The target was a DUF2007 domain-containing protein from Virgibacillus. Its binding site combined two helical stretches with neighbouring loops, and the binder was a nanobody.

Target sequence: MEKVKKMDAYYRTESNAESAKAKLETLKVEKVLVERVPDSSRNGLMEVIKNMFTDDTKDHHHDPQILHVEVADEDFAEANKIVQESEGFISKE

Starting nanobody: DVQLQESGGGLVQAGGSLRLSCAASGSILSMDKVGWWRQAPGKEREFVARISKDGTIKLADSVKGRFTISIDSAENTLALQMNRLKPEDTAVYYCFALRLYLYWGQGTQVTVSS

Co-folded model of the target and the binder:
């Protein structure tokens, strides 16, 4: 069994998350799953994530997404690079 | 790899002022967002203020008119000027910076006594 590393990445839109998912699927992945950041949550991290994608000066609508990744240890650095280059971000909390 | 360190917290009487600073190991002006959240004991972390890269400032409603957020680019620091402090402002204040990663400082305690 290969060692697997996990990360959660956050994206502004479903389109961005799905594009990143497709790139990640070229790696040795156990899981790459896109889900919506909940509209209502008592999870403090989710409120921070939603705040980061709020645009207070424009009438643009965002639907932030969580990309759950489980990838082989040897591919973790490349997965991180894909997330960073695809306009996602990772909370270190 | 951005490291953030808050300073300027302390004990102050209601109605008083404090100025918090956040020193960063990386360029603050290169960040997409920088700002402050706070957390009182037993409560969830609460948004306070942020500056976006384009200069847009957002403040929480509870602090509008009392708090001011600013960047000192020469010192590479983020500041939070807190005026007319209330006991309800008592919390640990965390600096944050976002670019590719979301970074947090260690926090600085602000205590407002009546």
């Amino acid at each position: 069994m290969e060692k697997v590393k996990k990360m959660d990445a956050y994206y502004r839109t479903e389109s961005n998350a799905e594009s990143a998912k497709a790139k990640l699927e070229t790696l040795k992945v156990e899981k790459v799953l896109v889900e919506r950041v909940p509209d209502s949550s008592r999870n403090g991290l989710m409120e921070v994530i939603k705040n980061m994608f709020t645009d207070d000066t424009k009438d643009h609508h965002h639907d932030p997404q969580i990309l759950h990744v489980e990838v082989a240890d040897e591919d973790f650095a490349e997965a991180n690079k894909i997330v960073q280059e695809s306009e996602g971000f990772i909370s270190k909390e | 790899d951005v490291q953030l360190q808050e300073s300027g917290g302390g004990l102050v009487q209601a109605g008083g002022s404090l100025r918090l600073s956040c020193a960063a190991s990386g360029s603050i002006l290169s960040m997409d967002k920088v700002g402050w959240w706070r957390q009182a004991p037993g409560k969830e972390r609460e948004f306070v203020a942020r500056i976006s890269k384009d200069g847009t400032i957002k403040l929480a409603d509870s602090v509008k008119g009392r708090f001011t957020i600013s960047i000192d680019s020469a010192e590479n620091t983020l500041a939070l000027q807190m005026n007319r402090l209330k006991p309800e402002d008592t919390a640990v204040y965390y600096c944050f910076a976002l670019r590719l990663y979301l970074y947090w400082g260690q926090g600085t305690q602000v205590t407002v006594s009546s």

Residues were numbered sequentially along each chain, without an antibody numbering scheme. All structures and binding effects reported here were computed, not measured.

At the start, the nanobody's CDR3 lay along target F89–K92, CDR1 and the framework met the helix bearing V48, N51 and M52, and CDR2 reached the following loop. Each mutant was built on the template, the best design so far, which stayed in place unless stated. All substitutions were in the binder.

## Mutant 1

R50→K (CDR2) replaced a hydrogen-bond partner of target N51 and T54. In CDR3, L98→G removed a side chain resting on M52 and F89, and Y101→F altered one that bonded to N80 and touched I90 and K92. Following these substitutions, the target was predicted to be bound far worse than by the template. No reliable complex emerged. Glycine may have left a hydrophobic gap.

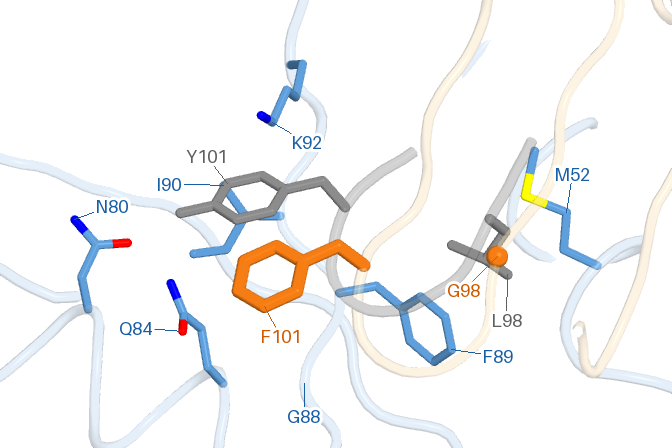
Y101→F and L98→G near M52, N80, F89 and I90, with old side chains gray, new ones orange and target residues blue. Throughout, dashed lines are the polar contacts of just the one model drawn; the text goes by what most predictions agree on, which may be fewer bonds.

## Mutant 2

R50→Y again replaced the arginine bonded to target N51 and T54. T56→E changed a CDR2 residue without steady contacts, and L100→I a CDR3 residue that touched Q84 and paired backbones with I90. Put simply, the binder was expected to stick far less tightly. Its placement was uncertain, leaving the cause unresolved.

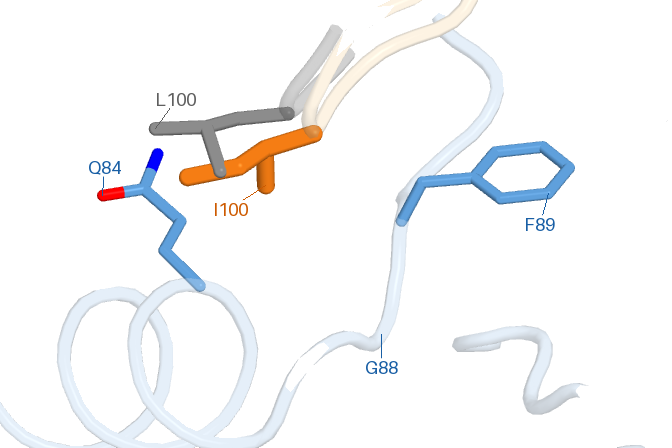
L100→I near Q84, G88 and F89, with the mutant laid onto the template's pose.

## Mutant 3

K33→M changed a CDR1 residue lying on target M52, T56→N one without steady contacts, and Y101→V the tyrosine against N80, I90 and K92. For the modelled complex, the combination was affinity-enhancing, and it became the template. Binder M33 reached both M52 and F53, N56 met H60, and V101 kept I90 and K92. R50 exchanged its earlier partners for the M52 backbone and D55. Methionine plausibly suited the nonpolar patch better than charged lysine, although its contribution was not isolated.

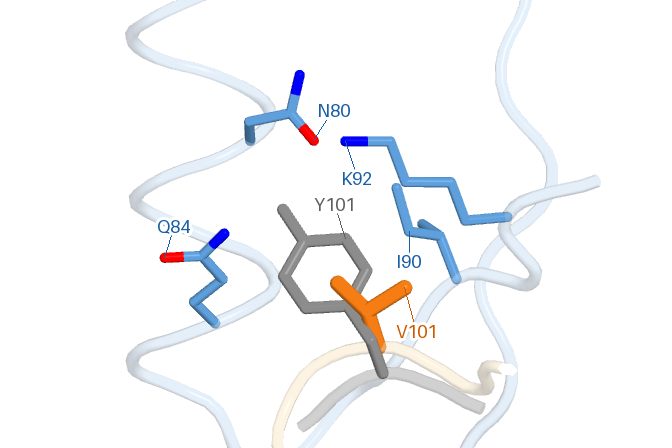
Y101→V beside N80, Q84, I90 and K92.

## Mutant 4

R50→S removed the arginine bonded to target M52 and D55. S52→R changed a CDR2 residue that grazed H60, and L100→K the leucine against Q84. Predicted affinity fell sharply. Binder K100 bonded to the Q84 backbone, but S50 held no steady contact and R52 only brushed D55. The new arginine apparently could not replace the lost salt bridge.

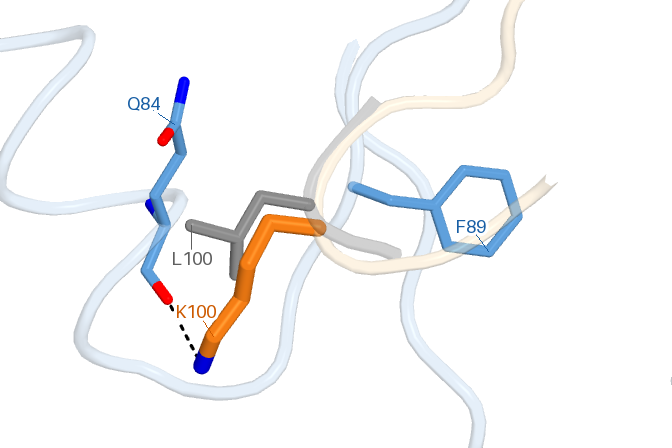
L100→K beside Q84 and F89.

## Mutant 5

D32→L changed a CDR1 residue that brushed target R12, D54→S a CDR2 residue bonded to H60, and L98→Y the leucine against F53 and F89. The computed effect on binding was strongly negative. No dependable pose was found. Tyrosine may have fitted poorly between the two phenylalanines.

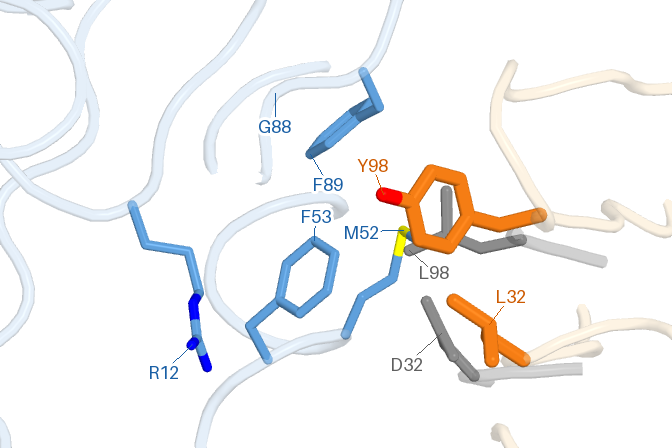
L98→Y and D32→L near R12, M52, F53 and F89.

## Mutant 6

R50→N replaced the partner of target M52 and D55, N56→S that of H60, and V101→I that of I90 and K92. Following these changes, predicted binding was weaker than the template's. Binder I101 kept valine's contacts, but N50 only grazed M52, and both S56 and D54 lost H60. The shorter side chains probably loosened CDR2's hold.

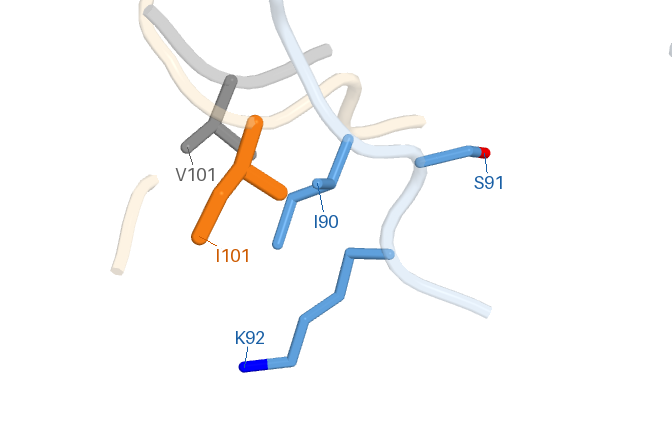
V101→I beside I90, S91 and K92.

## Mutant 7

R50→N was combined with D54→N and L100→V. The old residues contacted target M52 and D55, H60, and Q84, respectively. Put simply, the modelled binder stuck much less tightly. No convincing complex formed. Because R50→N had cost less in mutant 6, the accompanying substitutions probably mattered too.

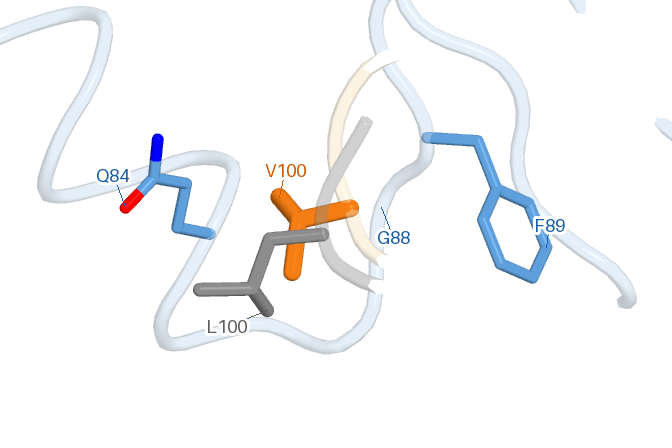
L100→V near Q84, G88 and F89.

## Mutant 8

L100→S and Y103→L changed CDR3 residues that touched target Q84 and K92, respectively. In the computed complex, the pair enhanced affinity, and this mutant became the template. Both contacts persisted. Binder S100 paired backbones with I90, W104 gained a backbone hydrogen bond to K92, and L102 reached I49. CDR3 may have settled more closely along the target chain.

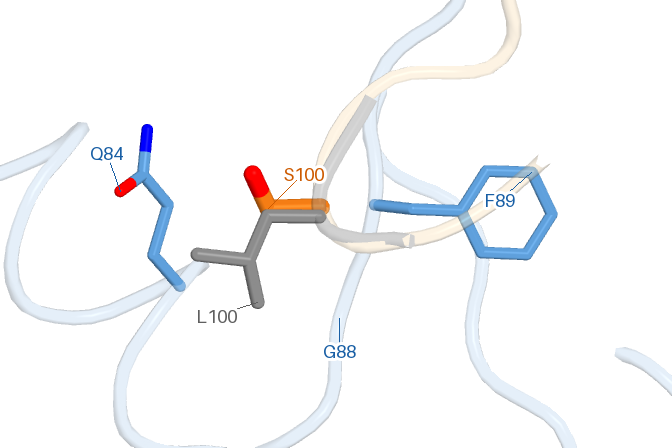
L100→S beside Q84, G88 and F89.

## Mutant 9

D32→Q neutralized a residue now salt-bridged to target R12. K58→H replaced a CDR2 lysine that bonded to the backbones and side chains of N51 and T54. Predicted affinity went down. Binder Q32 still hydrogen-bonded to R12, whereas H58 touched N51 and T54 without bonding. Histidine probably lacked lysine's reach, and the lost charge pair may have added to the cost.

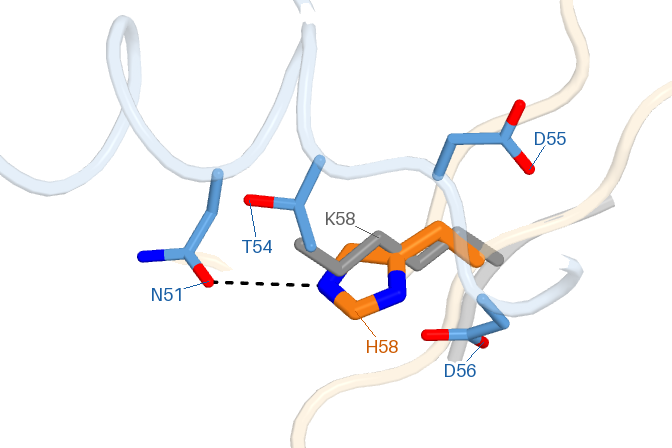
K58→H beside N51, T54, D55 and D56.

## Mutant 10

M33→P changed the residue on target M52 and F53, and L98→S that on F53 and F89. The predicted effect on binding was severely negative. Binder P33 kept both partners, but S98 retained only F89, and V101 and L102 each lost a hydrophobic contact. Small, polar serine probably covered the aromatic patch poorly.

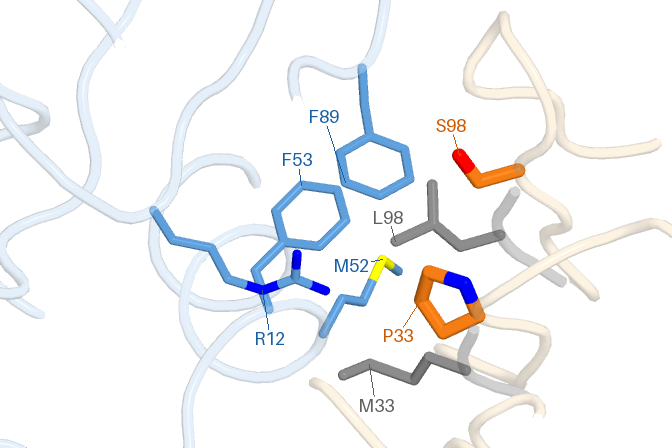
M33→P and L98→S near M52, F53 and F89.

## Mutant 11

D54→K changed a residue without steady contacts in this template. V101→Y and L103→Y restored tyrosines at positions touching target I90 and K92, respectively. Following these substitutions, the target was expected to be bound less well. Binder K54 stayed free and Y101 bonded to N80 and Q84, but L102 lost I49 and W104 lost its bond to K92. The bulkier rings may have disturbed the seating of CDR3.

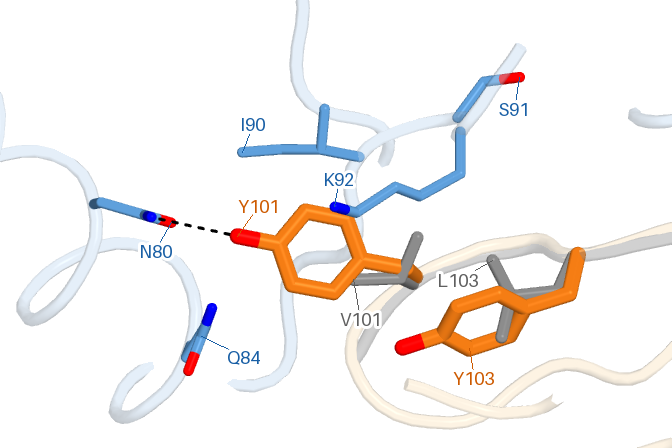
V101→Y and L103→Y near N80, Q84, I90 and K92.

## Mutant 12

M33→I altered the residue against target M52 and F53, and L98→W that against F53 and F89. Put simply, the binder was predicted to hold on far less tightly. Both positions kept their partners and W98 added R12, but F47 lost M52 and K58 lost part of its hold on N51 and T54. The large indole may have displaced the rest of the interface.

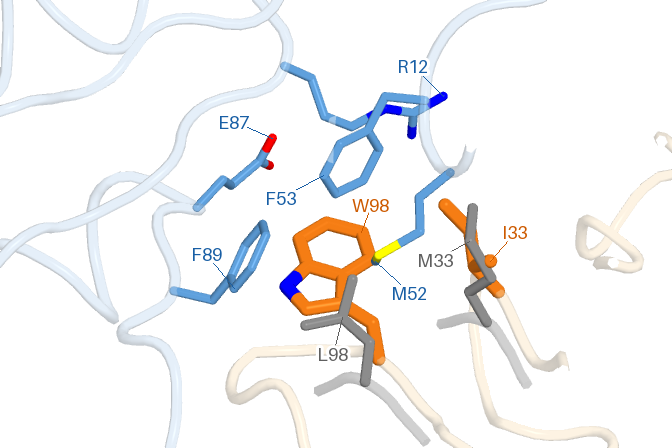
L98→W and M33→I near R12, M52, F53 and F89.

## Mutant 13

M31→F changed a CDR1 residue without steady contacts, and S100→F the serine that touched target Q84 and paired backbones with I90. For the predicted complex, the change was affinity-enhancing, and the mutant became the template. Binder F31 remained free, while F100 kept the backbone bond and spread across V83, Q84, G88, F89 and I90. This broader packing was the likely benefit, though it was not tested alone.

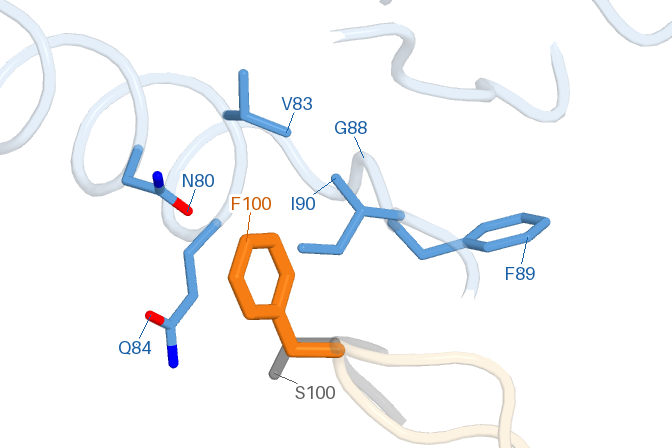
S100→F among V83, Q84, G88, F89 and I90.

## Mutant 14

S52→D changed a residue that skimmed target H60. L102→N replaced a CDR3 leucine that lay against I49, M52 and F89 and paired backbones with I90 and K92. Predicted affinity dropped steeply. The complex was poorly defined, possibly because a polar amide did not suit that hydrophobic pocket.

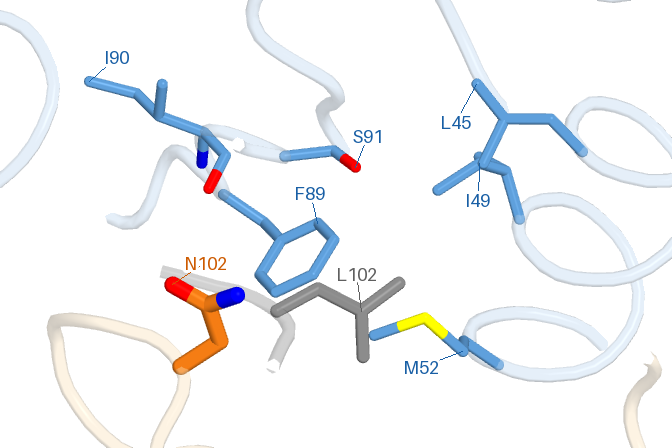
L102→N near L45, I49, M52 and F89.

## Mutant 15

L102→M altered the leucine against target I49, M52 and F89, and L103→M one that grazed K92. The modelled effect on binding was negative. Binder M103 rested on K92 and M102 kept its backbone bonds but lost I49, while CDR2 lost contacts with D55 and H60. Methionine seemed to match the pocket's chemistry but not its shape.

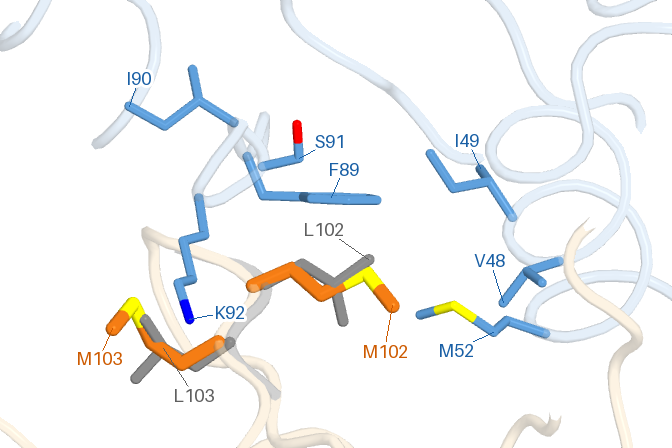
L102→M and L103→M near I49, M52, F89 and K92.

## Mutant 16

L98→V shortened the side chain on target M52, F53 and F89, and L102→E introduced a charge at the position facing I49, M52 and F89. Following both, computed binding was far weaker than the template's. No trustworthy pose resulted. Burying a carboxylate while reducing the adjacent packing was probably costly.

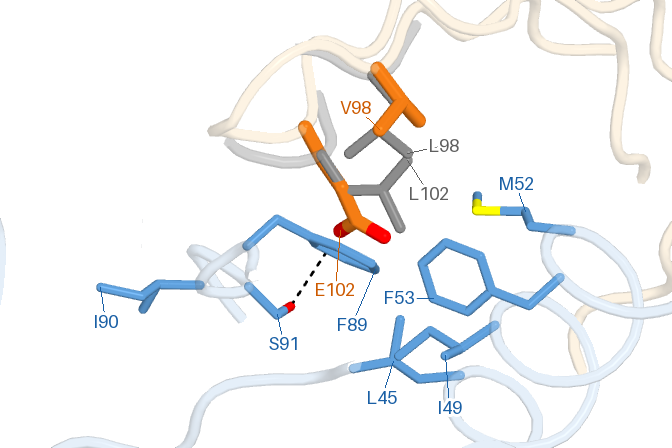
L102→E and L98→V near I49, M52, F53 and F89.

## Mutant 17

K58→N shortened the residue bonded to target N51 and T54, and L102→I moved the branch point of the side chain against I49, M52 and F89. Put simply, the binder was expected to stick much more weakly. Its position was unresolved, so lost reach at 58 could not be separated from altered shape at 102.

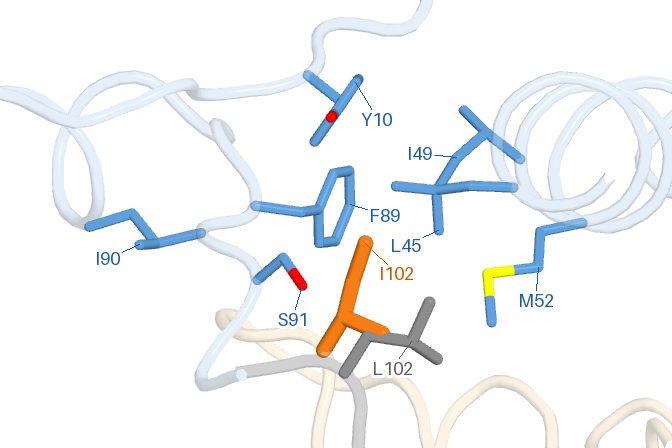
L102→I near L45, I49, M52 and F89.

## Mutant 18

K58→P removed the amine bonded to target N51 and T54, and L102→N again replaced the leucine against I49, M52 and F89. The combination was predicted to be strongly affinity-reducing. No credible complex appeared, consistent with disruption of both a polar and a hydrophobic anchor.

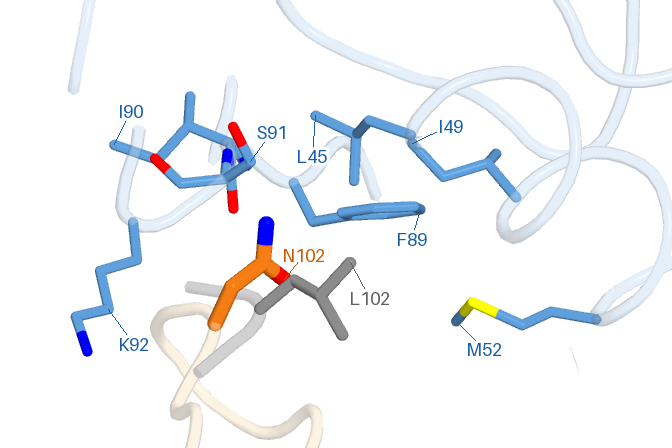
L102→N near I49, M52 and F89, with the mutant laid onto the template's pose.

## Mutant 19

D54→L replaced an aspartate bonded to target H60, and L98→I the leucine against M52, F53 and F89. Predicted affinity went far down. Binder L54 made no steady contact, I98 retained only F89, and R50 lost its salt bridge to D55. Even leucine's isomer seemed to fit poorly, although D54→L may have shared the cost.

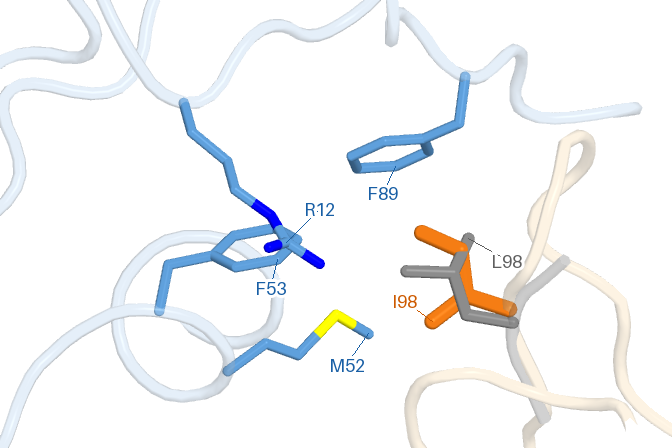
L98→I near R12, M52, F53 and F89.

## What the predictions favored

Mutant 13 was the best design, carrying M31→F, K33→M, T56→N, L100→F, Y101→V and Y103→L. Its predicted binding was far better than the starting nanobody's, and its interface was modelled with moderate confidence.

Final nanobody: DVQLQESGGGLVQAGGSLRLSCAASGSILSFDMVGWWRQAPGKEREFVARISKDGNIKLADSVKGRFTISIDSAENTLALQMNRLKPEDTAVYYCFALRFVLLWGQGTQVTVSS

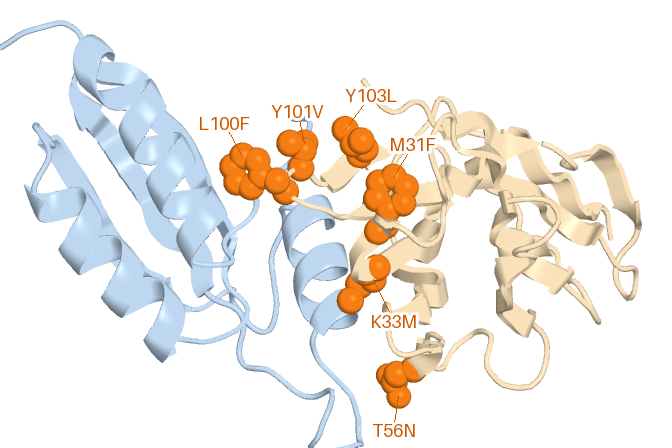
The final complex, with the target pale blue, the binder pale orange and side chains differing from the start as orange spheres.

The predictions favored close hydrophobic coverage of target I49, M52, F53 and F89. Leucines at binder 98 and 102 supplied it, supported by M33 and F96, while framework W37 and F47 covered V48. CDR3 did best with phenylalanine at 100, compact nonpolar residues at 101 and 103, and backbone hydrogen bonds to target I90 and K92. At the polar edge, long basic side chains were preferred: binder R50 for D55 and the M52 backbone, and K58 for N51 and T54. Binder D54 and N56 provided short hydrogen-bonding partners for H60.

Every mutant that replaced R50, D54, K58, L98 or L102 was predicted to bind worse, although each carried other substitutions as well. The predictions thus favored keeping these residues, and avoiding polar or differently shaped side chains at 98 and 102, shorter ones at 50 and 58, and paired tyrosines at 101 and 103.